# Designing a nanobody against a minor tail protein

The target was the minor tail protein from unclassified Caudoviricetes.

Target sequence: MNYTQDSTDQYMRDILVEELTPDAADNALTALSTLTSLYPGVFPSNRTFVRPHHDPTASGPSGVRFVVYGDEGVLRSIYLPGTDLRNVAHAIEAVSLWASVWILDSAA

Starting nanobody, numbered sequentially along the chain: EVQLVESGGGLVQAGGSLRLSCAASGSSISGNVLGWYRQAPGKQRVVVASIGWLGGTLYSNSVKGRFTISRDNAKNTVYLQMNSLKPEDTAVYYCWLRSPGGELYWGQGTQVTVSS

All structures and binding effects described here were computed, and none is an experimental finding.

## CDR2 and its neighbours

The first variant combined the swaps G52T and L54R in the binder's CDR2. G52 had grazed target E93 and L97, while L54 had rested against target A89, H90 and E93. Against the starting design, which served as the reference, predicted binding strongly favored the reference. The variant could not be placed reliably on the target, so contacts offered no explanation.

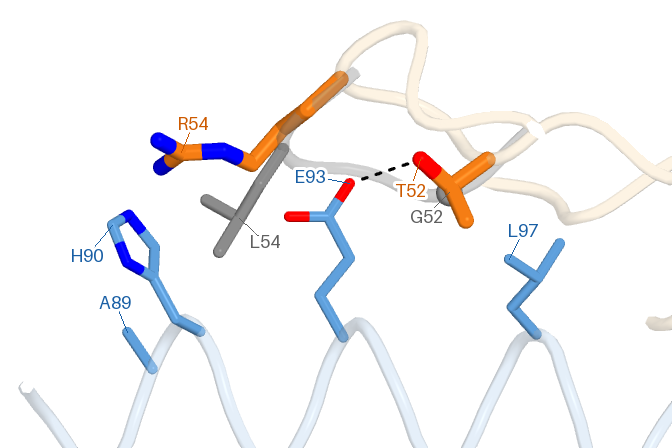
G52T and L54R beside target A89, H90, E93 and L97, with old side chains gray, new ones orange and target residues blue. In every panel, a dashed line is a polar contact in that particular model; some don't hold up in repeat predictions, and the text doesn't count them.

V33T and G56S came next. V33, in CDR1, had packed against target S96 and L97, and the G56 backbone had hydrogen-bonded to target E93. Incorporating them reduced predicted affinity. Serine added a hydrogen bond to target E93, but threonine only brushed target S96, L97 and S100. Weaker nonpolar packing may have outweighed the new bond.

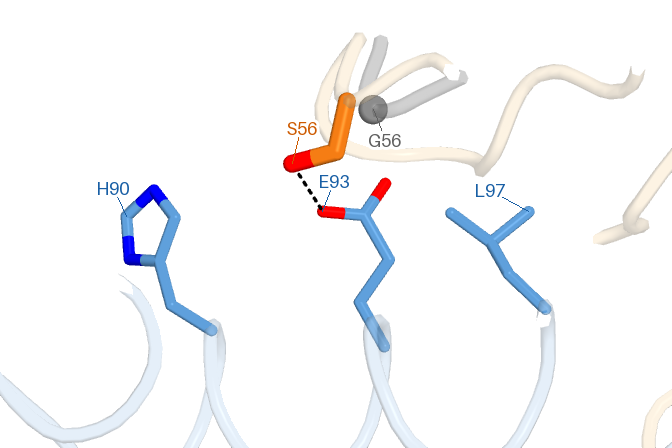
G56S with target H90, E93 and L97.

S50T changed a CDR2 residue that had lightly touched target L97 and V101, while L104V shortened a CDR3 leucine that had leaned on the target's own L104. In the model, this looked like a wash, and neither swap was kept. Threonine packed against target L97, and valine's hold on target L104 was faint, although binder W106 gained contact there. Gains and losses probably cancelled.

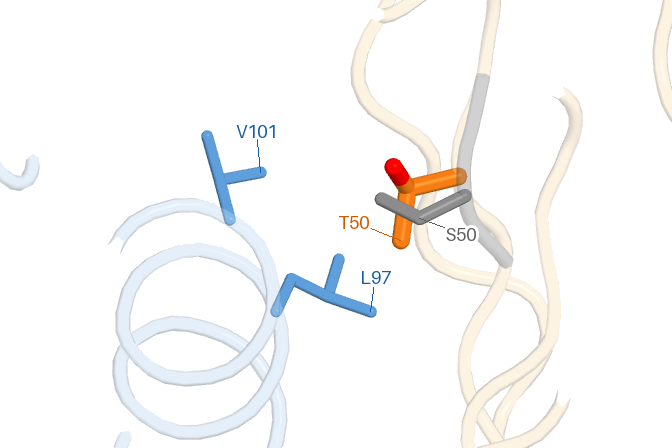
S50T with target L97 and V101.

I51L and G52R altered residues that had both skimmed target L97, with G52 also near target E93. The binder bearing them was predicted to underperform the reference by a wide margin. No dependable complex emerged. Glycine may have fitted a space too tight for arginine.

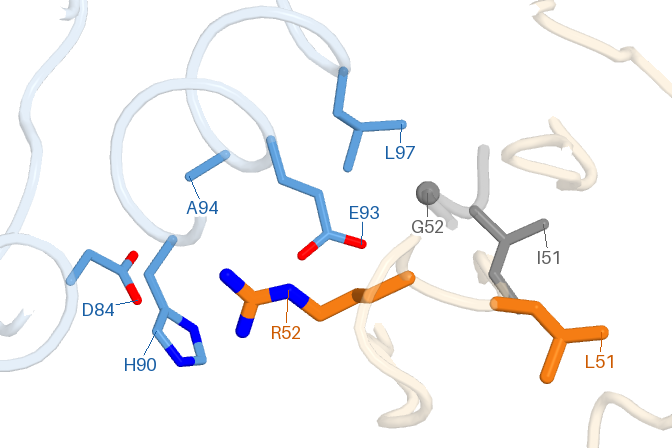
I51L and G52R with target H90, E93, A94 and L97.

## The face around target E93 and L97

L58K replaced a CDR2 leucine lying against target L97 and W98, and P100V replaced a CDR3 proline grazing target L38. In computed binding, the advantage went heavily to the reference. The variant's position was uncertain, but a charged lysine plausibly suited that hydrophobic patch poorly.

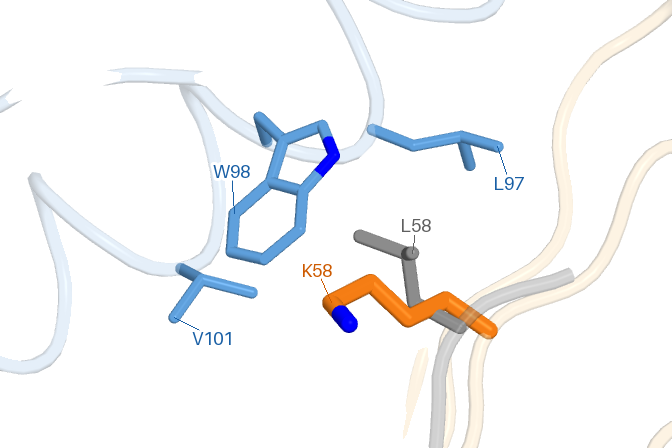
L58K with target L97, W98 and V101.

L54Q and P100S put polar groups where leucine had covered target A89, H90 and E93 and proline had just reached target L38. Incorporating them sharply reduced expected affinity. The model found no convincing arrangement. Losing leucine's nonpolar surface was one possible cause, and loosening CDR3 another.

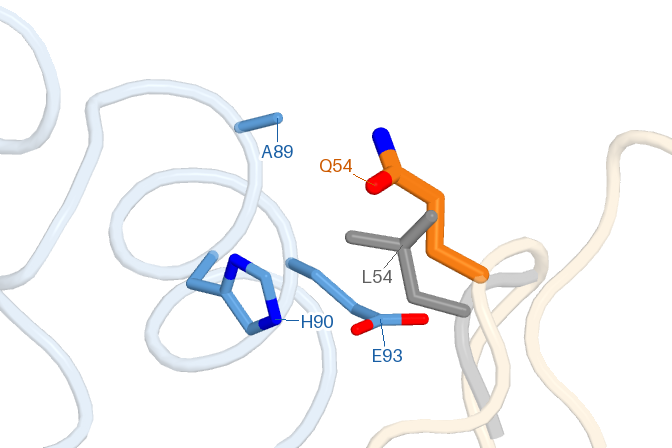
L54Q with target A89, H90 and E93.

W53R was paired with G55S. The tryptophan had lain across target I92, E93 and S96, and both binder positions had made backbone hydrogen bonds to target E93. The variant looked like a large step backward in the predictions. It had no reliable placement, perhaps because flexible, charged arginine could not replace a broad ring.

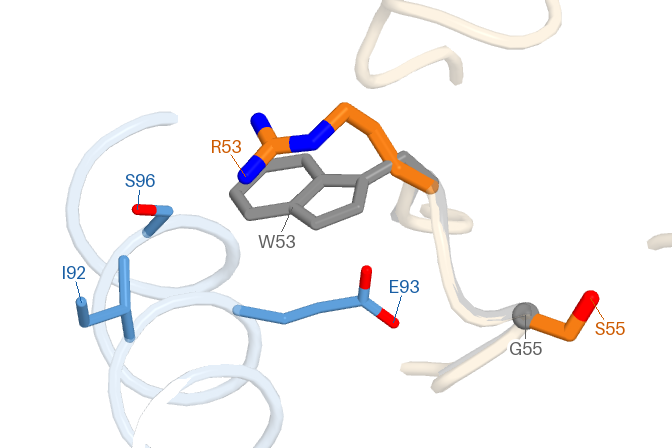
W53R and G55S with target I92, E93 and S96.

W53Y and G55H changed the same two residues around target E93, this time to aromatic ones. The binder bearing them underperformed the reference in the model. Both backbone bonds survived, but tyrosine lost the packing against target I92, E93 and S96, suggesting that tryptophan's larger ring mattered.

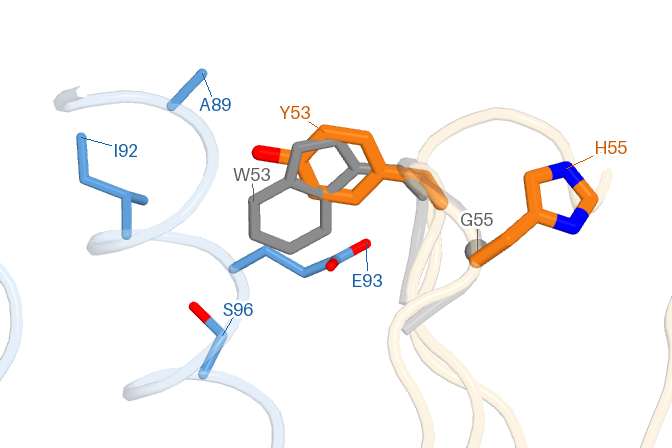
W53Y and G55H with target A89, I92, E93 and S96.

L54I reshaped the leucine on target A89, H90 and E93, and G56V enlarged a glycine bonded through its backbone to target E93. Predicted binding favored the reference. Yet isoleucine kept its contacts, valine added packing against target H90, E93, A94 and L97, and binder W53 gained a hydrogen bond to target E93. The contacts did not explain the result; valine may have strained a turn suited to glycine.

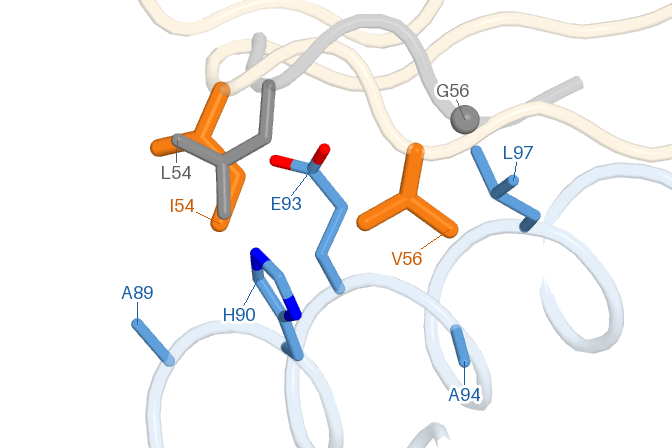
L54I and G56V with target A89, H90, E93, A94 and L97.

T57E and L58F followed. T57 had brushed target L97, while L58 had sat against target L97 and W98. Incorporating the pair lowered modelled affinity. With no trustworthy complex, the effect of the new charge could not be separated from that of the larger ring.

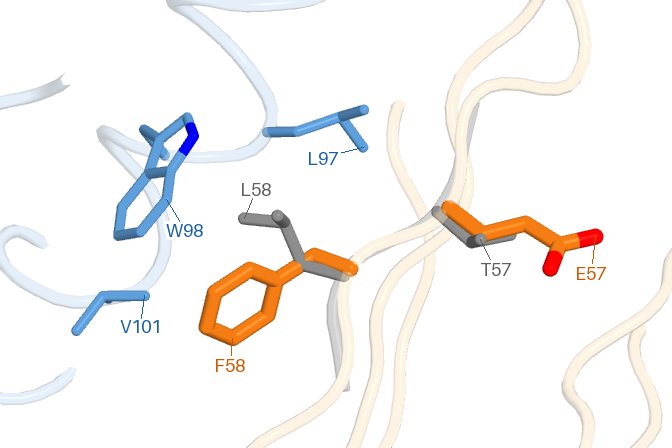
T57E and L58F with target L97, W98 and V101.

G52T returned, now with L104I. The glycine had been close to target E93 and L97, and the binder's leucine had packed against target L104. Computationally, this looked like a major setback, and no clear binding mode remained. Both variants containing G52T had fared very poorly, which cast suspicion on that swap without isolating it.

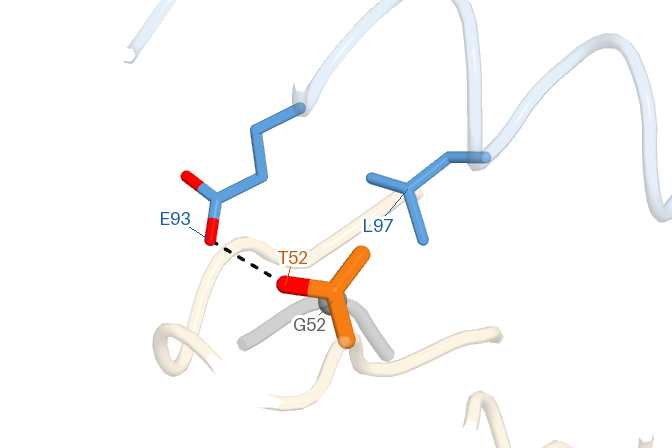
G52T with target E93 and L97.

## The three CDRs along the target helix

V33I enlarged the CDR1 valine on target S96 and L97. Its partner, R98L, replaced a CDR3 arginine that had packed against target Y39, S100 and I103 and hydrogen-bonded to that serine. The binder bearing both was predicted to outperform the reference and became the new reference.

Isoleucine extended its packing to target S100, and leucine kept arginine's packing partners without the hydrogen bond. Framework residues Y37 and W106 of the binder gained contact with target L104 and A107, respectively. This largely nonpolar region probably suited hydrophobic side chains, though neither swap could be credited alone.

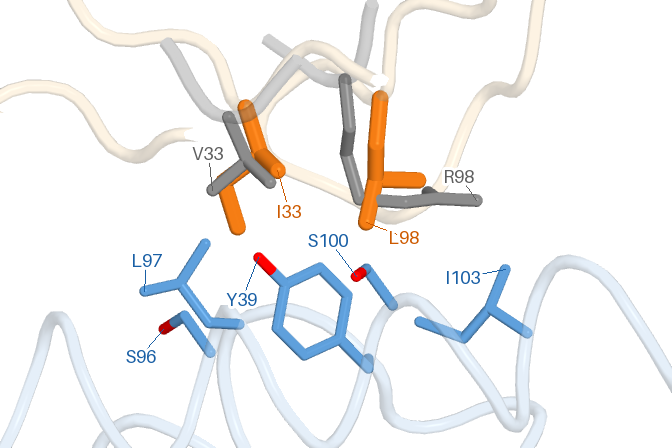
V33I and R98L with target Y39, S96, L97, S100 and I103.

On that background, I51P changed a residue skimming target L97, and L54G removed the side chain covering target A89, H90 and E93. The predicted advantage lay overwhelmingly with the reference. The variant could not be positioned with confidence. Proline may have distorted the strand entering CDR2, while glycine offered little to pack.

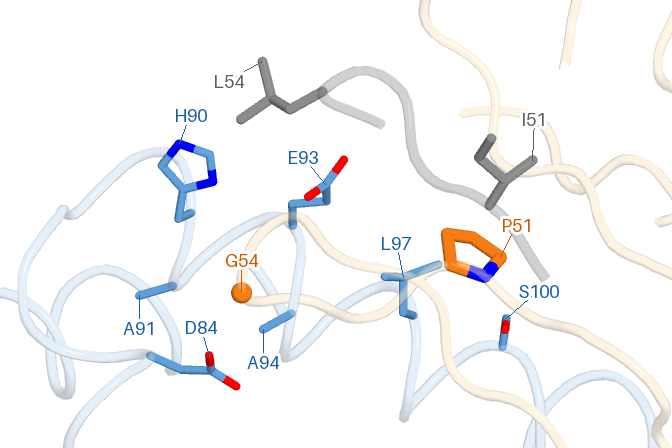
I51P and L54G laid onto the earlier design's pose, near target H90, E93, A94 and L97.

T57L and P100I altered residues in only marginal contact with target L97 and L38, respectively. Incorporating them left predicted affinity about the same, and the reference stayed. Both new side chains remained in glancing contact, so their added hydrophobic surface probably went unused.

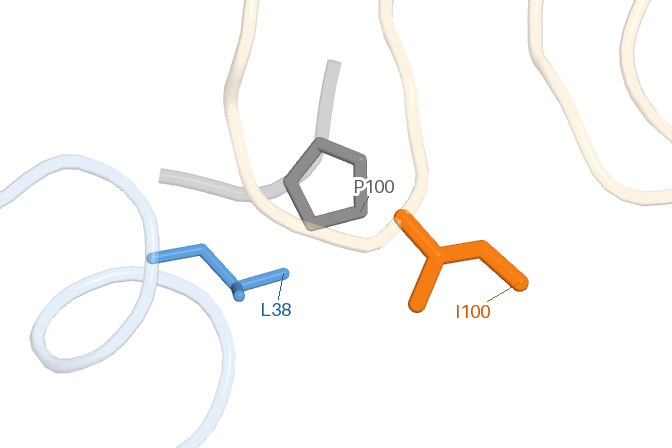
P100I with target L38.

G52F added a ring near target E93 and L97, while W53E removed the one lying on target I92, E93 and S96. In the model, the variant looked like a long step backward. No credible complex formed. Crowding at binder position 52 and repulsion between the new glutamate and target E93 were both plausible.

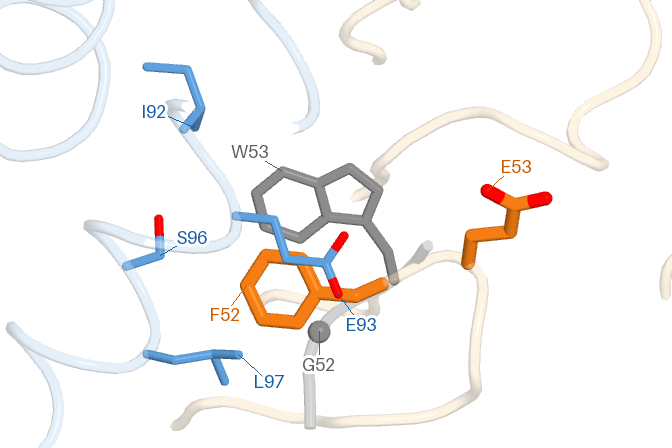
G52F and W53E with target I92, E93, S96 and L97.

## CDR3 and the target's helix-to-loop junction

W96K replaced a CDR3 tryptophan packed against target S100 and L104, and P100A replaced the proline grazing target L38. The binder bearing them outperformed the reference in predicted binding, and both swaps were carried forward.

Lysine hydrogen-bonded to the backbone of target S100 and I103, while alanine still only grazed target L38. Binder Y37 gained a bond to the target S100 backbone, and binder L104 gained packing against target I103 and D105. Binder R45 lost its bond to the target L104 backbone, and binder W106 left target A107. A helix's C-terminal end exposes backbone carbonyls, which lysine's amino group may have satisfied.

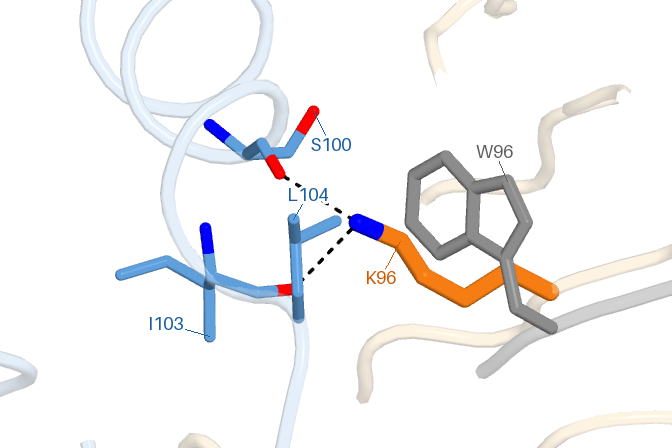
W96K with target S100, I103 and L104.

K96W restored tryptophan in place of the lysine bonded to target S100 and I103, alongside E103R at a CDR3 position without steady target contact. In predicted binding, the advantage went to the reference. Tryptophan and binder V47 packed against target L104, and binder G101 gained a backbone bond to target L38. However, the lysine's bonds disappeared, as did those from binder Y37 and W106 to the target backbone, and binder L104 left target D105. This supported a role for lysine, although E103R could also have contributed.

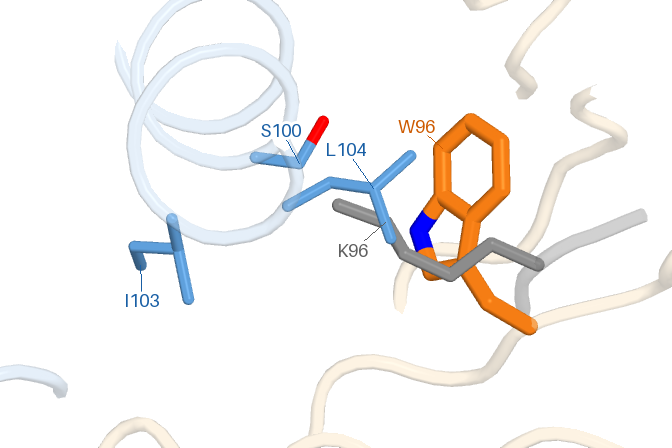
K96W with target S100, I103 and L104.

## The whole interface

The best design carried V33I, W96K, R98L and P100A. It was predicted to bind far better than the start, with moderate confidence in its modelled interface.

Final sequence: EVQLVESGGGLVQAGGSLRLSCAASGSSISGNILGWYRQAPGKQRVVVASIGWLGGTLYSNSVKGRFTISRDNAKNTVYLQMNSLKPEDTAVYYCKLLSAGGELYWGQGTQVTVSS

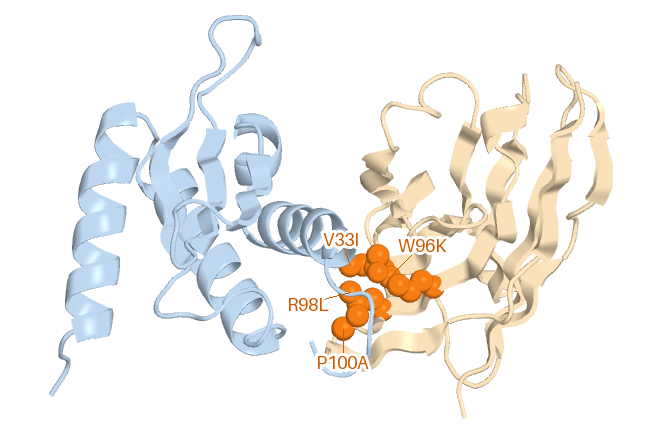
The final complex, with the target pale blue, the binder pale orange and side chains that differ from the start as orange spheres.

The predictions favored an intact CDR2 loop, with the backbone of binder residues 53 to 56 hydrogen-bonded to target E93. They preferred a large aromatic ring at binder position 53, leucines at 54 and 58, and glycines at 52, 55 and 56. Further along the helix, they favored aliphatic side chains at binder positions 33 and 98 and a hydrogen-bond donor, lysine, at 96, supported by binder Y37, V47, L104 and W106.

Because swaps came in pairs, these preferences remained inferences. The changes the predictions most disfavored involved a side chain at binder position 52, charge at 53 or 58, or loss of the nonpolar side chain at 54. Extra hydrophobic bulk at the binder's peripheral positions 57 and 100 brought no predicted benefit.